Side-chain swaps in a minibinder against a bacterial helix-turn-helix transcriptional regulator

Target, the transcriptional regulator: MTGKTIYSAEYRRLVERLRARREEIGLTQTALSKDLGWPQQRLSAIEAGARRLDVMEFLHLTARLGLAPDVALRLVVAASESPGRRKKAPDPK

Starting binder, 89 residues: SLYEEFRRALEELRELHPEKAEYIEKLGGEYREVLEWIGESVRKFVEKFRRESPENPSEEFRRDLEKAKRFVRAGVKIFKEKVEEAENQ

Predicted structure:
Amino acid sequence: MTGKTIYSAEYRRLVERLRARREEIGLTQTALSKDLGWPQQRLSAIEAGARRLDVMEFLHLTARLGLAPDVALRLVVAASESPGRRKKAPDPK
Amino acid sequence: SLYEEFRRALEELRELHPEKAEYIEKLGGEYREVLEWIGESVRKFVEKFRRESPENPSEEFRRDLEKAKRFVRAGVKIFKEKVEEAENQ
Repeated sequence: MTGKTIYSAEYRRLVERLRARREEIGLTQTALSKDLGWPQQRLSAIEAGARRLDVMEFLHLTARLGLAPDVALRLVVAASESPGRRKKAPDPK
Repeated sequence: SLYEEFRRALEELRELHPEKAEYIEKLGGEYREVLEWIGESVRKFVEKFRRESPENPSEEFRRDLEKAKRFVRAGVKIFKEKVEEAENQ
């Protein structure tokens, strides 16, 4: 099911990037939660990495952050990329 | 599933470029979790849609389904791009 997926380093990078985007555009957690129709605690837990996003929640959230679905997916892809992959230098150095 | 499509593309790339096999395998592992998350989440949404509104789905549900389909198609396109990046290295 998924405990690893929810709390992986990759997942935490994703939620950190989403939080950063919310702050960049000047939205509080309270305002964004109201726009989404979510209990305030849900968004707080998501941004803390304590609650898993499903894809529909992710799409609704990112739309309110001003991100089209393809742009939002690129954030997921970027969060999945480890630092080692971006260098292609698997060896010793 | 989307992960299966991605893995098949990586297998073909590995056959063409055996000298890159470790890199290609690492690429497949890095995206495994996100691809499984997308597939599971979309499957659950489609099942919910069929249970709740099998005959007359709300306009909001129809728009959400189209968003999910666009998301999956974008995912396939992006992961094909990642395979192409590995090929061009």

The site is largely helical. Target Val55, Met56, Phe58, Leu59, Leu73, Val76 and Val77 form a hydrophobic surface, accompanied by polar residues such as His60, Arg74 and Glu81. The binder meets it with its second and third helices. Every swap is made in the binder, on the best design so far. All structures and effects on binding here are computed judgments, with nothing measured in the laboratory.

What happens when the starting binder receives Ala74→Tyr and Ile78→Val?

Prediction: Binding is weaker. In helix 3, binder Ala74 originally rests against target Asp70, and binder Ile78 against target Leu73 and Arg74. The candidate cannot be placed reliably on the target, so crowding by tyrosine and a gap left by valine are only possibilities.

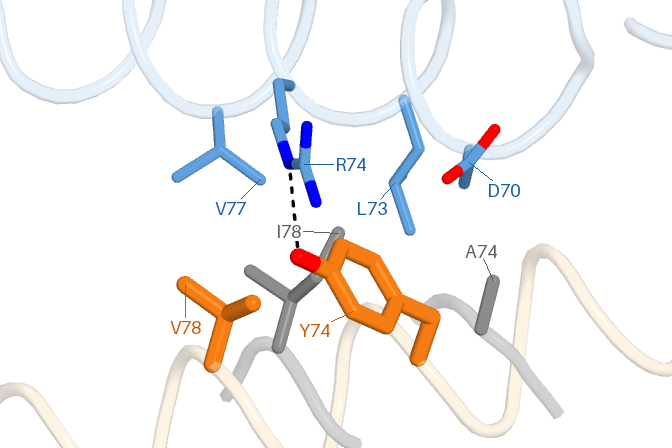
Ala74→Tyr and Ile78→Val, with old side chains gray, new ones orange, and target Asp70, Leu73, Arg74 and Val77 blue. Dashes in these pictures mark polar contacts in a single prediction; some don't hold up in repeat predictions, and the text doesn't count them.

How does the binder fare with Val34→Glu and Ile78→Lys?

Prediction: The pair is expected to diminish binding greatly. Binder Val34, in helix 2, normally touches target Val76. Both swaps put charges where nonpolar side chains met the target, and the cost of burying them may explain why no dependable complex emerges.

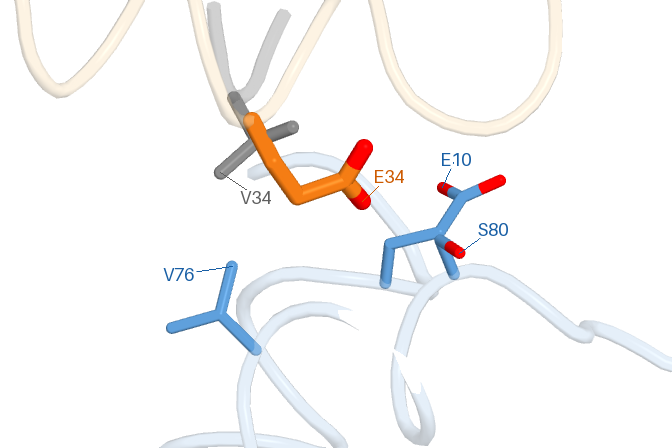
Val34→Glu beside target Glu10, Val76 and Ser80.

What follows from Phe6→Glu in helix 1 and Ala68→Leu in helix 3?

Prediction: Modelled binding is much stronger, and this becomes the best design so far. Binder Ala68 only grazes target Met56 and Leu59, whereas leucine settles against Met56, and binder Lys67 now reaches target His60. Binder position 6 has no consistent contact either way. Leucine filling spare room is a plausible cause, though neither swap is tested alone.

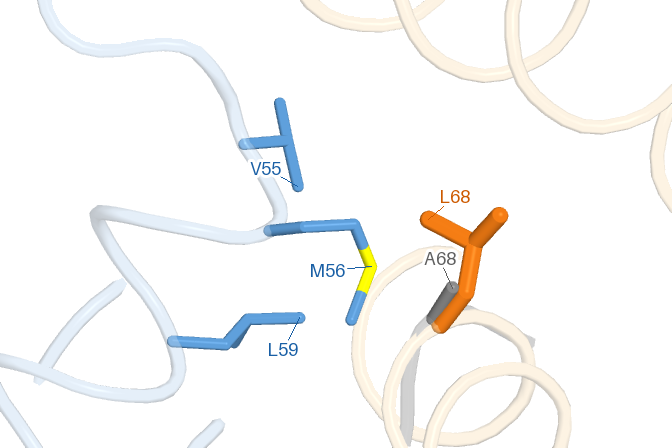
Ala68→Leu with target Val55, Met56 and Leu59.

Do Glu33→Phe and Val34→Leu, neighbours in helix 2, alter binding?

Prediction: Binding is about the same, and neither is kept. Phenylalanine removes a negative charge near target Glu10 and lies against target Glu10 and Tyr11, while leucine preserves the contact with target Val76. Binder Trp37 gains target Leu14, but binder Tyr31, Lys67 and Ala74 lose packing, perhaps cancelling the gains.

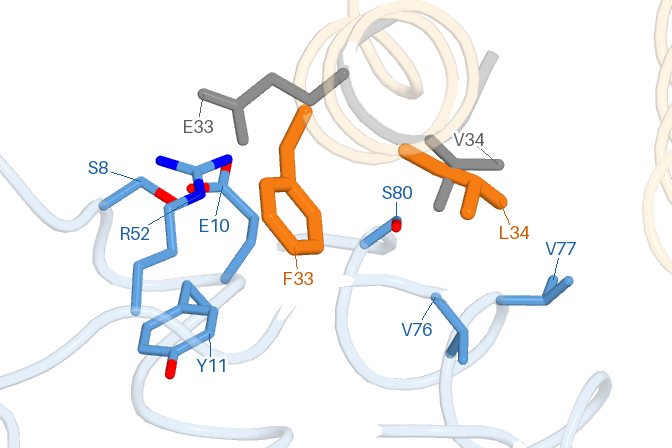
Glu33→Phe and Val34→Leu near target Glu10, Tyr11 and Val76.

What is the effect of Trp37→Phe with Phe45→Ile, both in helix 2?

Prediction: Computed binding is far weaker. Binder Trp37 lies against target Asp54, Val55, Phe58 and Val76 and hydrogen-bonds to the backbone of target Leu53, while binder Phe45 meets target Met56. The candidate's placement is uncertain, but both replacements are smaller, and phenylalanine lacks tryptophan's ring NH donor, which may matter here.

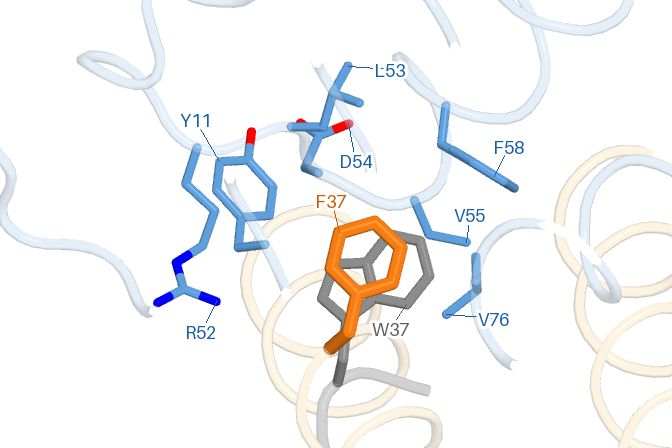
Trp37→Phe among target Leu53, Asp54, Val55, Phe58 and Val76.

How does a candidate with Tyr31→Trp and Phe71→Leu compare?

Prediction: Binding is much weaker, with no trustworthy arrangement of the chains. Beforehand, binder Tyr31 in helix 2 touches target Val77 and hydrogen-bonds to target Glu81. Binder Phe71 in helix 3 nestles among target Val55, Phe58, Leu59 and Leu73. Both replacements are hydrophobic, which suggests that shape or the tyrosine hydroxyl also counts.

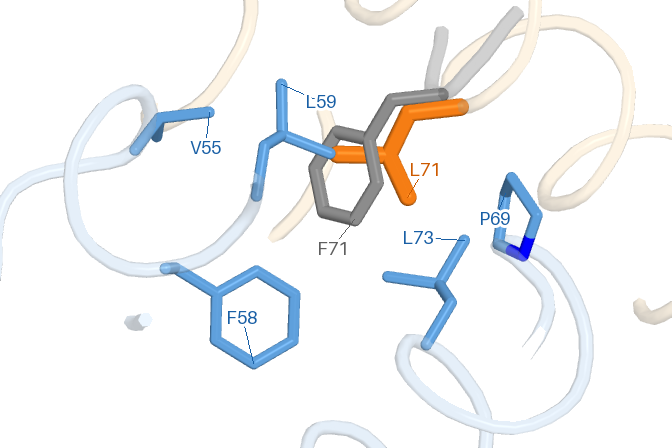
Phe71→Leu facing target Val55, Phe58, Leu59 and Leu73.

What do Ile78→Met and Glu81→Asp do in helix 3?

Prediction: Binding is essentially unchanged, so the candidate is set aside. Methionine retains target Leu73 and Arg74 and extends to target Val77. The shorter aspartate gives up the salt bridge from binder Glu81 to target Arg74. These effects may offset each other, or both may be small.

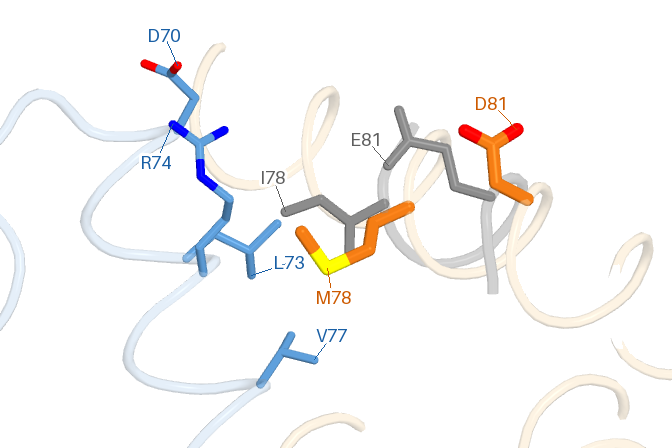
Ile78→Met and Glu81→Asp alongside target Leu73, Arg74 and Val77.

Where does pairing Asp64→Ser with Phe71→His lead?

Prediction: The swaps are predicted to diminish binding sharply. Binder Asp64, in helix 3, ordinarily leans on target Met56 and hydrogen-bonds to target His60. The new contacts cannot be read with confidence, but serine may fall short of that partner, and histidine is probably too polar for the hydrophobic surroundings of binder position 71.

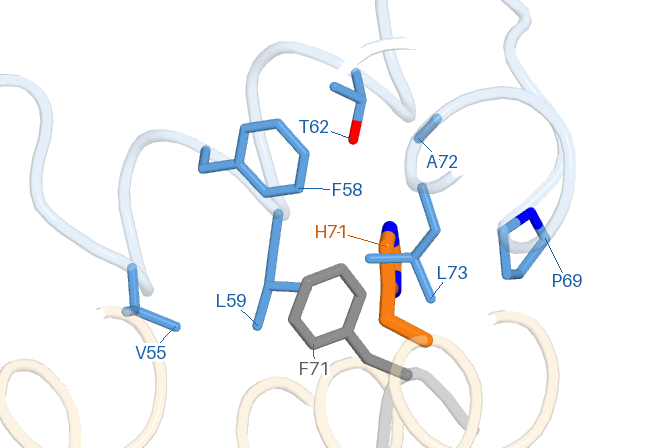
Phe71→His with target Val55, Phe58, Leu59 and Leu73.

What comes of Glu30→His and Trp37→Gln in helix 2?

Prediction: Binding is far weaker, and the binder's position is unresolved. In the best design so far, binder Glu30 lies against target Glu81. Glutamine at binder position 37 can donate a hydrogen bond, but it offers no broad ring to cover the target's hydrophobic surface, a likely part of the loss.

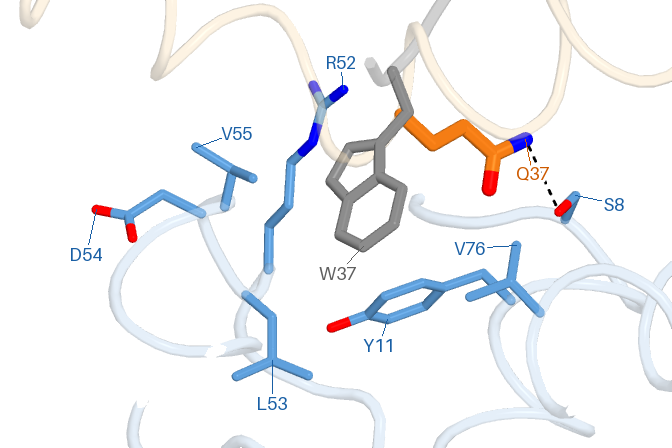
Trp37→Gln near target Leu53, Asp54, Val55 and Val76.

How does binding respond to Trp37→Asn with Glu81→Tyr?

Prediction: It becomes much weaker, with no credible bound structure. Asparagine is small and polar beside tryptophan, and uncharged tyrosine cannot form a salt bridge with target Arg74. Every candidate replacing binder Trp37 has fared badly, implicating the ring, although each carries another swap.

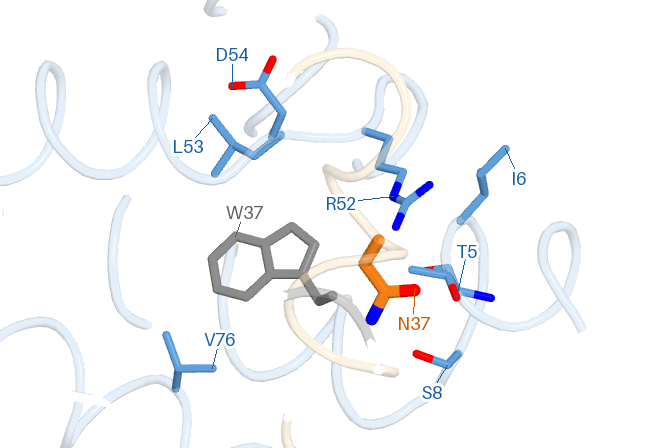
Trp37→Asn, with the candidate laid onto the earlier design's pose, near target Arg52, Leu53, Asp54 and Val76.

What if the swaps are Glu30→Leu and Asp64→Asn?

Prediction: Modelled binding is far weaker. Leucine trades target Glu81 for target Val77 and Ser80, while asparagine keeps target Met56 but loses the hydrogen bond to target His60. Binder Tyr31 also loses its hydrogen bond and its contact with target Val77, and binder Val34 parts from target Val76. The new packing apparently cannot repay these losses.

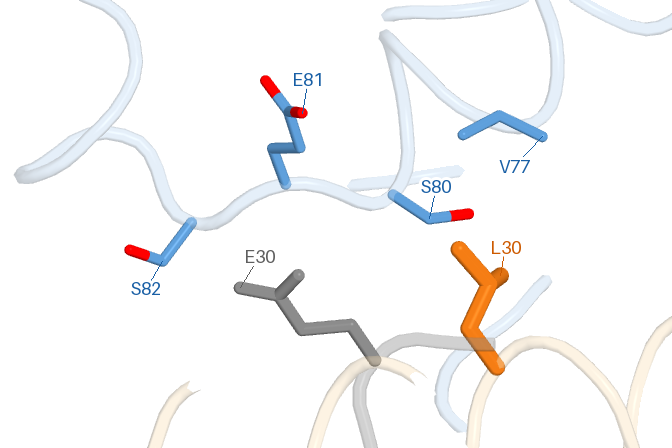
Glu30→Leu beside target Val77, Ser80, Glu81 and Ser82.

What results from Arg14→Val in helix 1 and Lys67→Leu in helix 3?

Prediction: The pair is expected to boost binding, and both are carried forward. Binder Lys67 rests on target His60, whereas leucine just brushes target Leu59, His60 and Pro69. Binder position 14 makes no lasting contact. Binder Phe71 gains target Pro69, hinting at a closer fit, but the swapped residues' own contacts explain little.

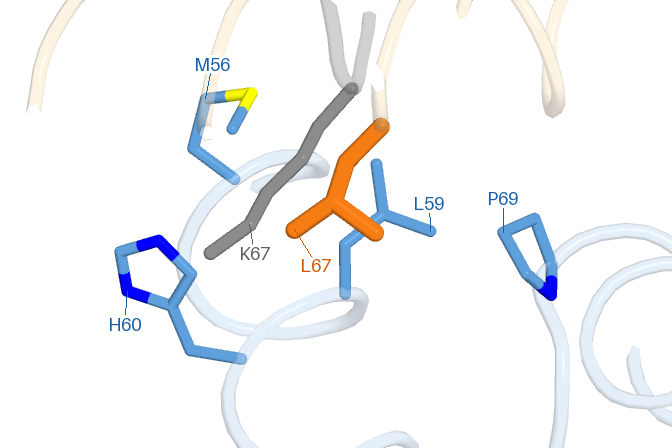
Lys67→Leu near target Met56, Leu59, His60 and Pro69.

Do Glu85→His and Asn88→Val, at the end of helix 3, make a difference?

Prediction: Binding is weaker. Histidine forfeits the salt bridge between binder Glu85 and target Lys87, while binder position 88 has no regular partner before or after. Binder Ile78 and Phe79 also lose target Arg74 and Val77, respectively, so this end of the helix may sit less securely.

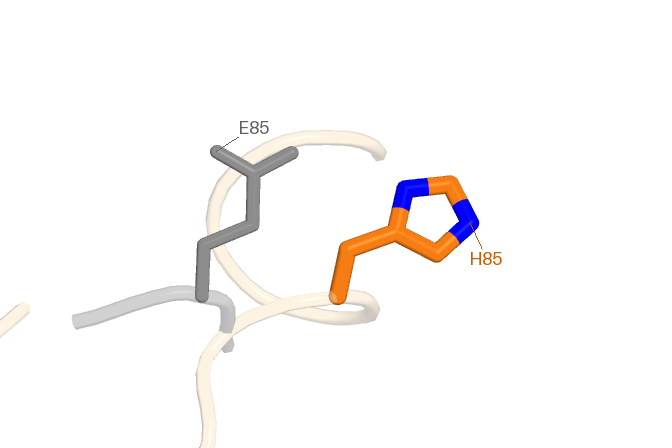
Glu85→His, with the old binder laid onto the new pose and no target residue close enough to draw.

How about Glu81→Asp together with Glu85→Arg?

Prediction: Computed binding is much weaker. The salt bridges to target Arg74 and Lys87 disappear, neither new side chain finds a stable partner, and binder Lys44 comes near the like-charged target Arg52. Since Glu81→Asp is tolerated alongside Ile78→Met, the charge reversal or the combined loss of bridges may be responsible.

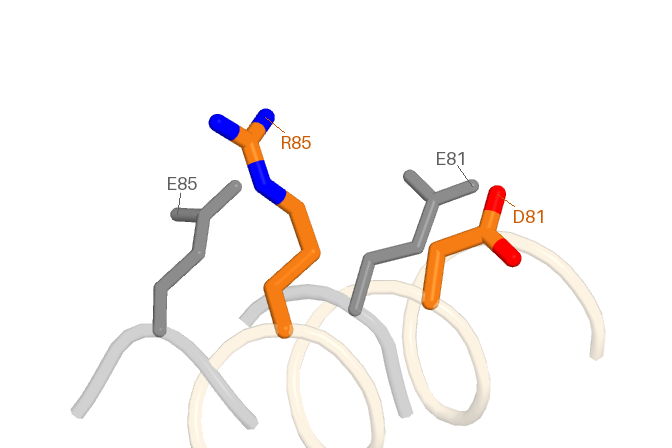
Glu81→Asp and Glu85→Arg, with the old binder laid onto the new pose and no target residue within drawing range.

What happens with Asp64→Tyr and Leu68→Phe?

Prediction: These swaps are predicted to diminish binding greatly. Tyrosine lies against target Met56 and His60 but lacks aspartate's hydrogen bond. Phenylalanine touches target Val55 as well as Met56, while binder Phe71 loses target Pro69. Bulky rings a helical turn apart may disturb the fit even as they make contacts of their own.

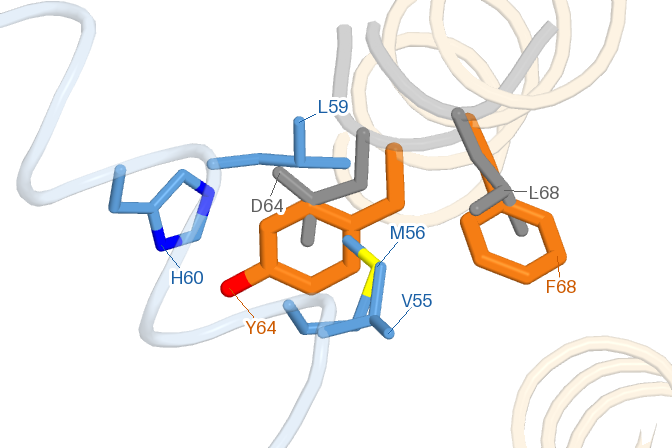
Asp64→Tyr and Leu68→Phe with target Val55, Met56, Leu59 and His60.

How does a candidate carrying Tyr31→Ser and Phe71→Glu fare?

Prediction: Binding is far weaker, and no reliable complex is found. Serine probably cannot reproduce tyrosine's reach to target Ser80 and Glu81. Glutamate would bring a charge among target Val55, Phe58, Leu59, Pro69 and Leu73, whose side chains cannot compensate it for leaving water.

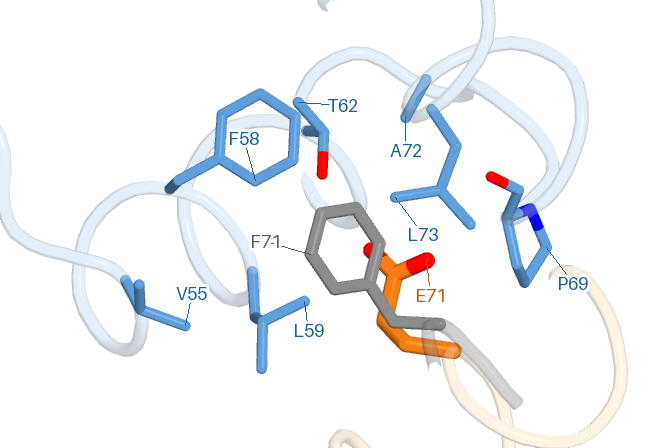
Phe71→Glu among target Val55, Phe58, Leu59, Pro69 and Leu73.

What is the effect of Lys20→Leu in helix 1 and Ser41→Ala in helix 2?

Prediction: Modelled binding is stronger, making this the best design so far. Alanine touches target Val55 just as serine does, and shedding the hydroxyl may suit that nonpolar neighbour. Binder Glu33 gains a salt bridge to target Lys4, while binder Glu30 loses a hydrogen bond to the backbone of target Ser82. Binder position 20 has no persistent contact, though it could contribute indirectly.

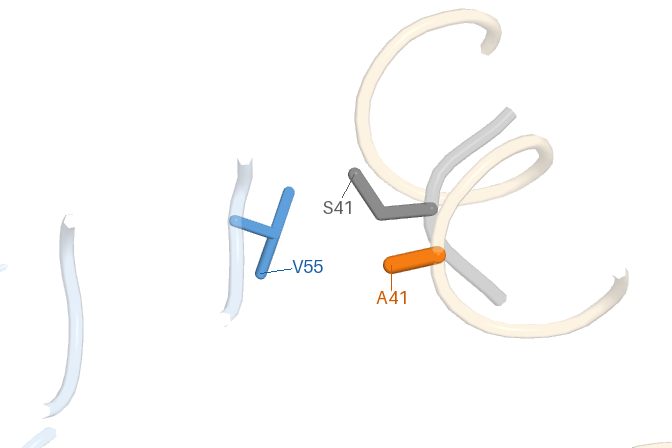
Ser41→Ala next to target Val55.

What follows from Glu33→Pro and Leu67→Ser?

Prediction: Binding stays about level, and the swaps are not adopted. Proline loses the bridge to target Lys4 and only skims target Met1 and Thr2. Serine scarcely reaches target Leu59 and Pro69, against which binder Leu67 now rests. Those contacts seem dispensable, and proline appears tolerated here despite its tendency to disrupt helices.

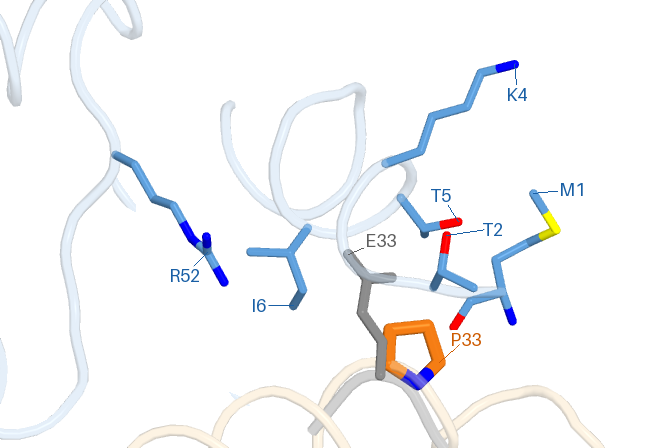
Glu33→Pro near target Met1, Thr2 and Lys4.

What do Phe45→Ala and Phe71→Ser do together?

Prediction: They are expected to diminish binding sharply. Alanine no longer reaches target Met56, and serine retains only target Leu59 from the cluster around the old ring. Binder Glu33 also loses target Lys4. The likeliest explanation is the hydrophobic surface left uncovered.

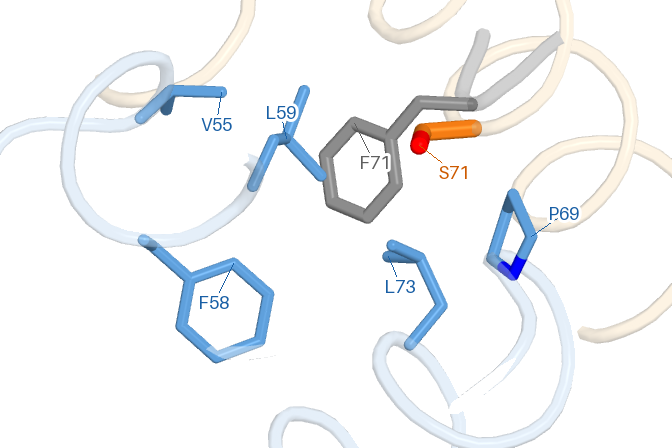
Phe71→Ser facing target Val55, Phe58, Leu59, Pro69 and Leu73.

The best design overall carries Phe6→Glu, Arg14→Val, Lys20→Leu, Ser41→Ala, Lys67→Leu and Ala68→Leu. Its predicted binding is much stronger than the starting binder's, and its interface is modelled with confidence.

Final sequence: SLYEEERRALEELVELHPELAEYIEKLGGEYREVLEWIGEAVRKFVEKFRRESPENPSEEFRRDLELLKRFVRAGVKIFKEKVEEAENQ

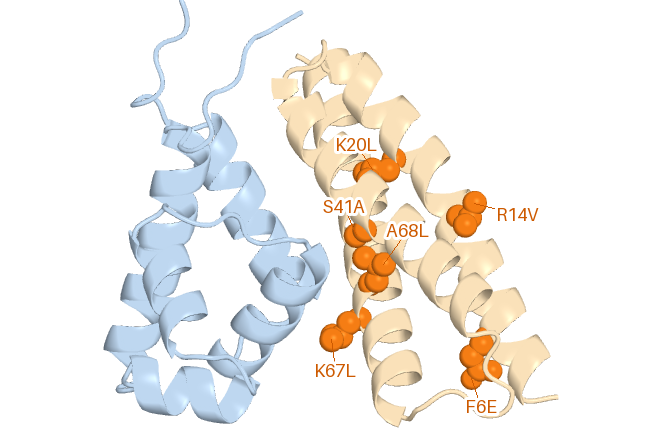
The whole final complex, with the target pale blue, the binder pale orange and side chains that differ from the start as orange spheres.

Against this target, the predictions favor an aromatic core in the binder: Trp37 bonding to the backbone of target Leu53, and Phe71 among target Val55, Phe58, Leu59, Pro69 and Leu73. Around it they favor nonpolar side chains of fitting size, with binder Ala41 at target Val55, binder Phe45 and Leu68 at target Met56, valine or leucine at binder position 34, and isoleucine or methionine at 78.

They also favor keeping the hydrogen bonds from binder Tyr31 to target Glu81 and from binder Asp64 to target His60, along with acidic residues at binder positions 81 and 85. Binder positions 33 and 67 appear more forgiving. The changes to avoid are shrinking the core rings, putting charges against the hydrophobic surface, and crowding binder positions 64 and 68 with aromatics. Because the swaps come in pairs, each preference for a single position remains an inference.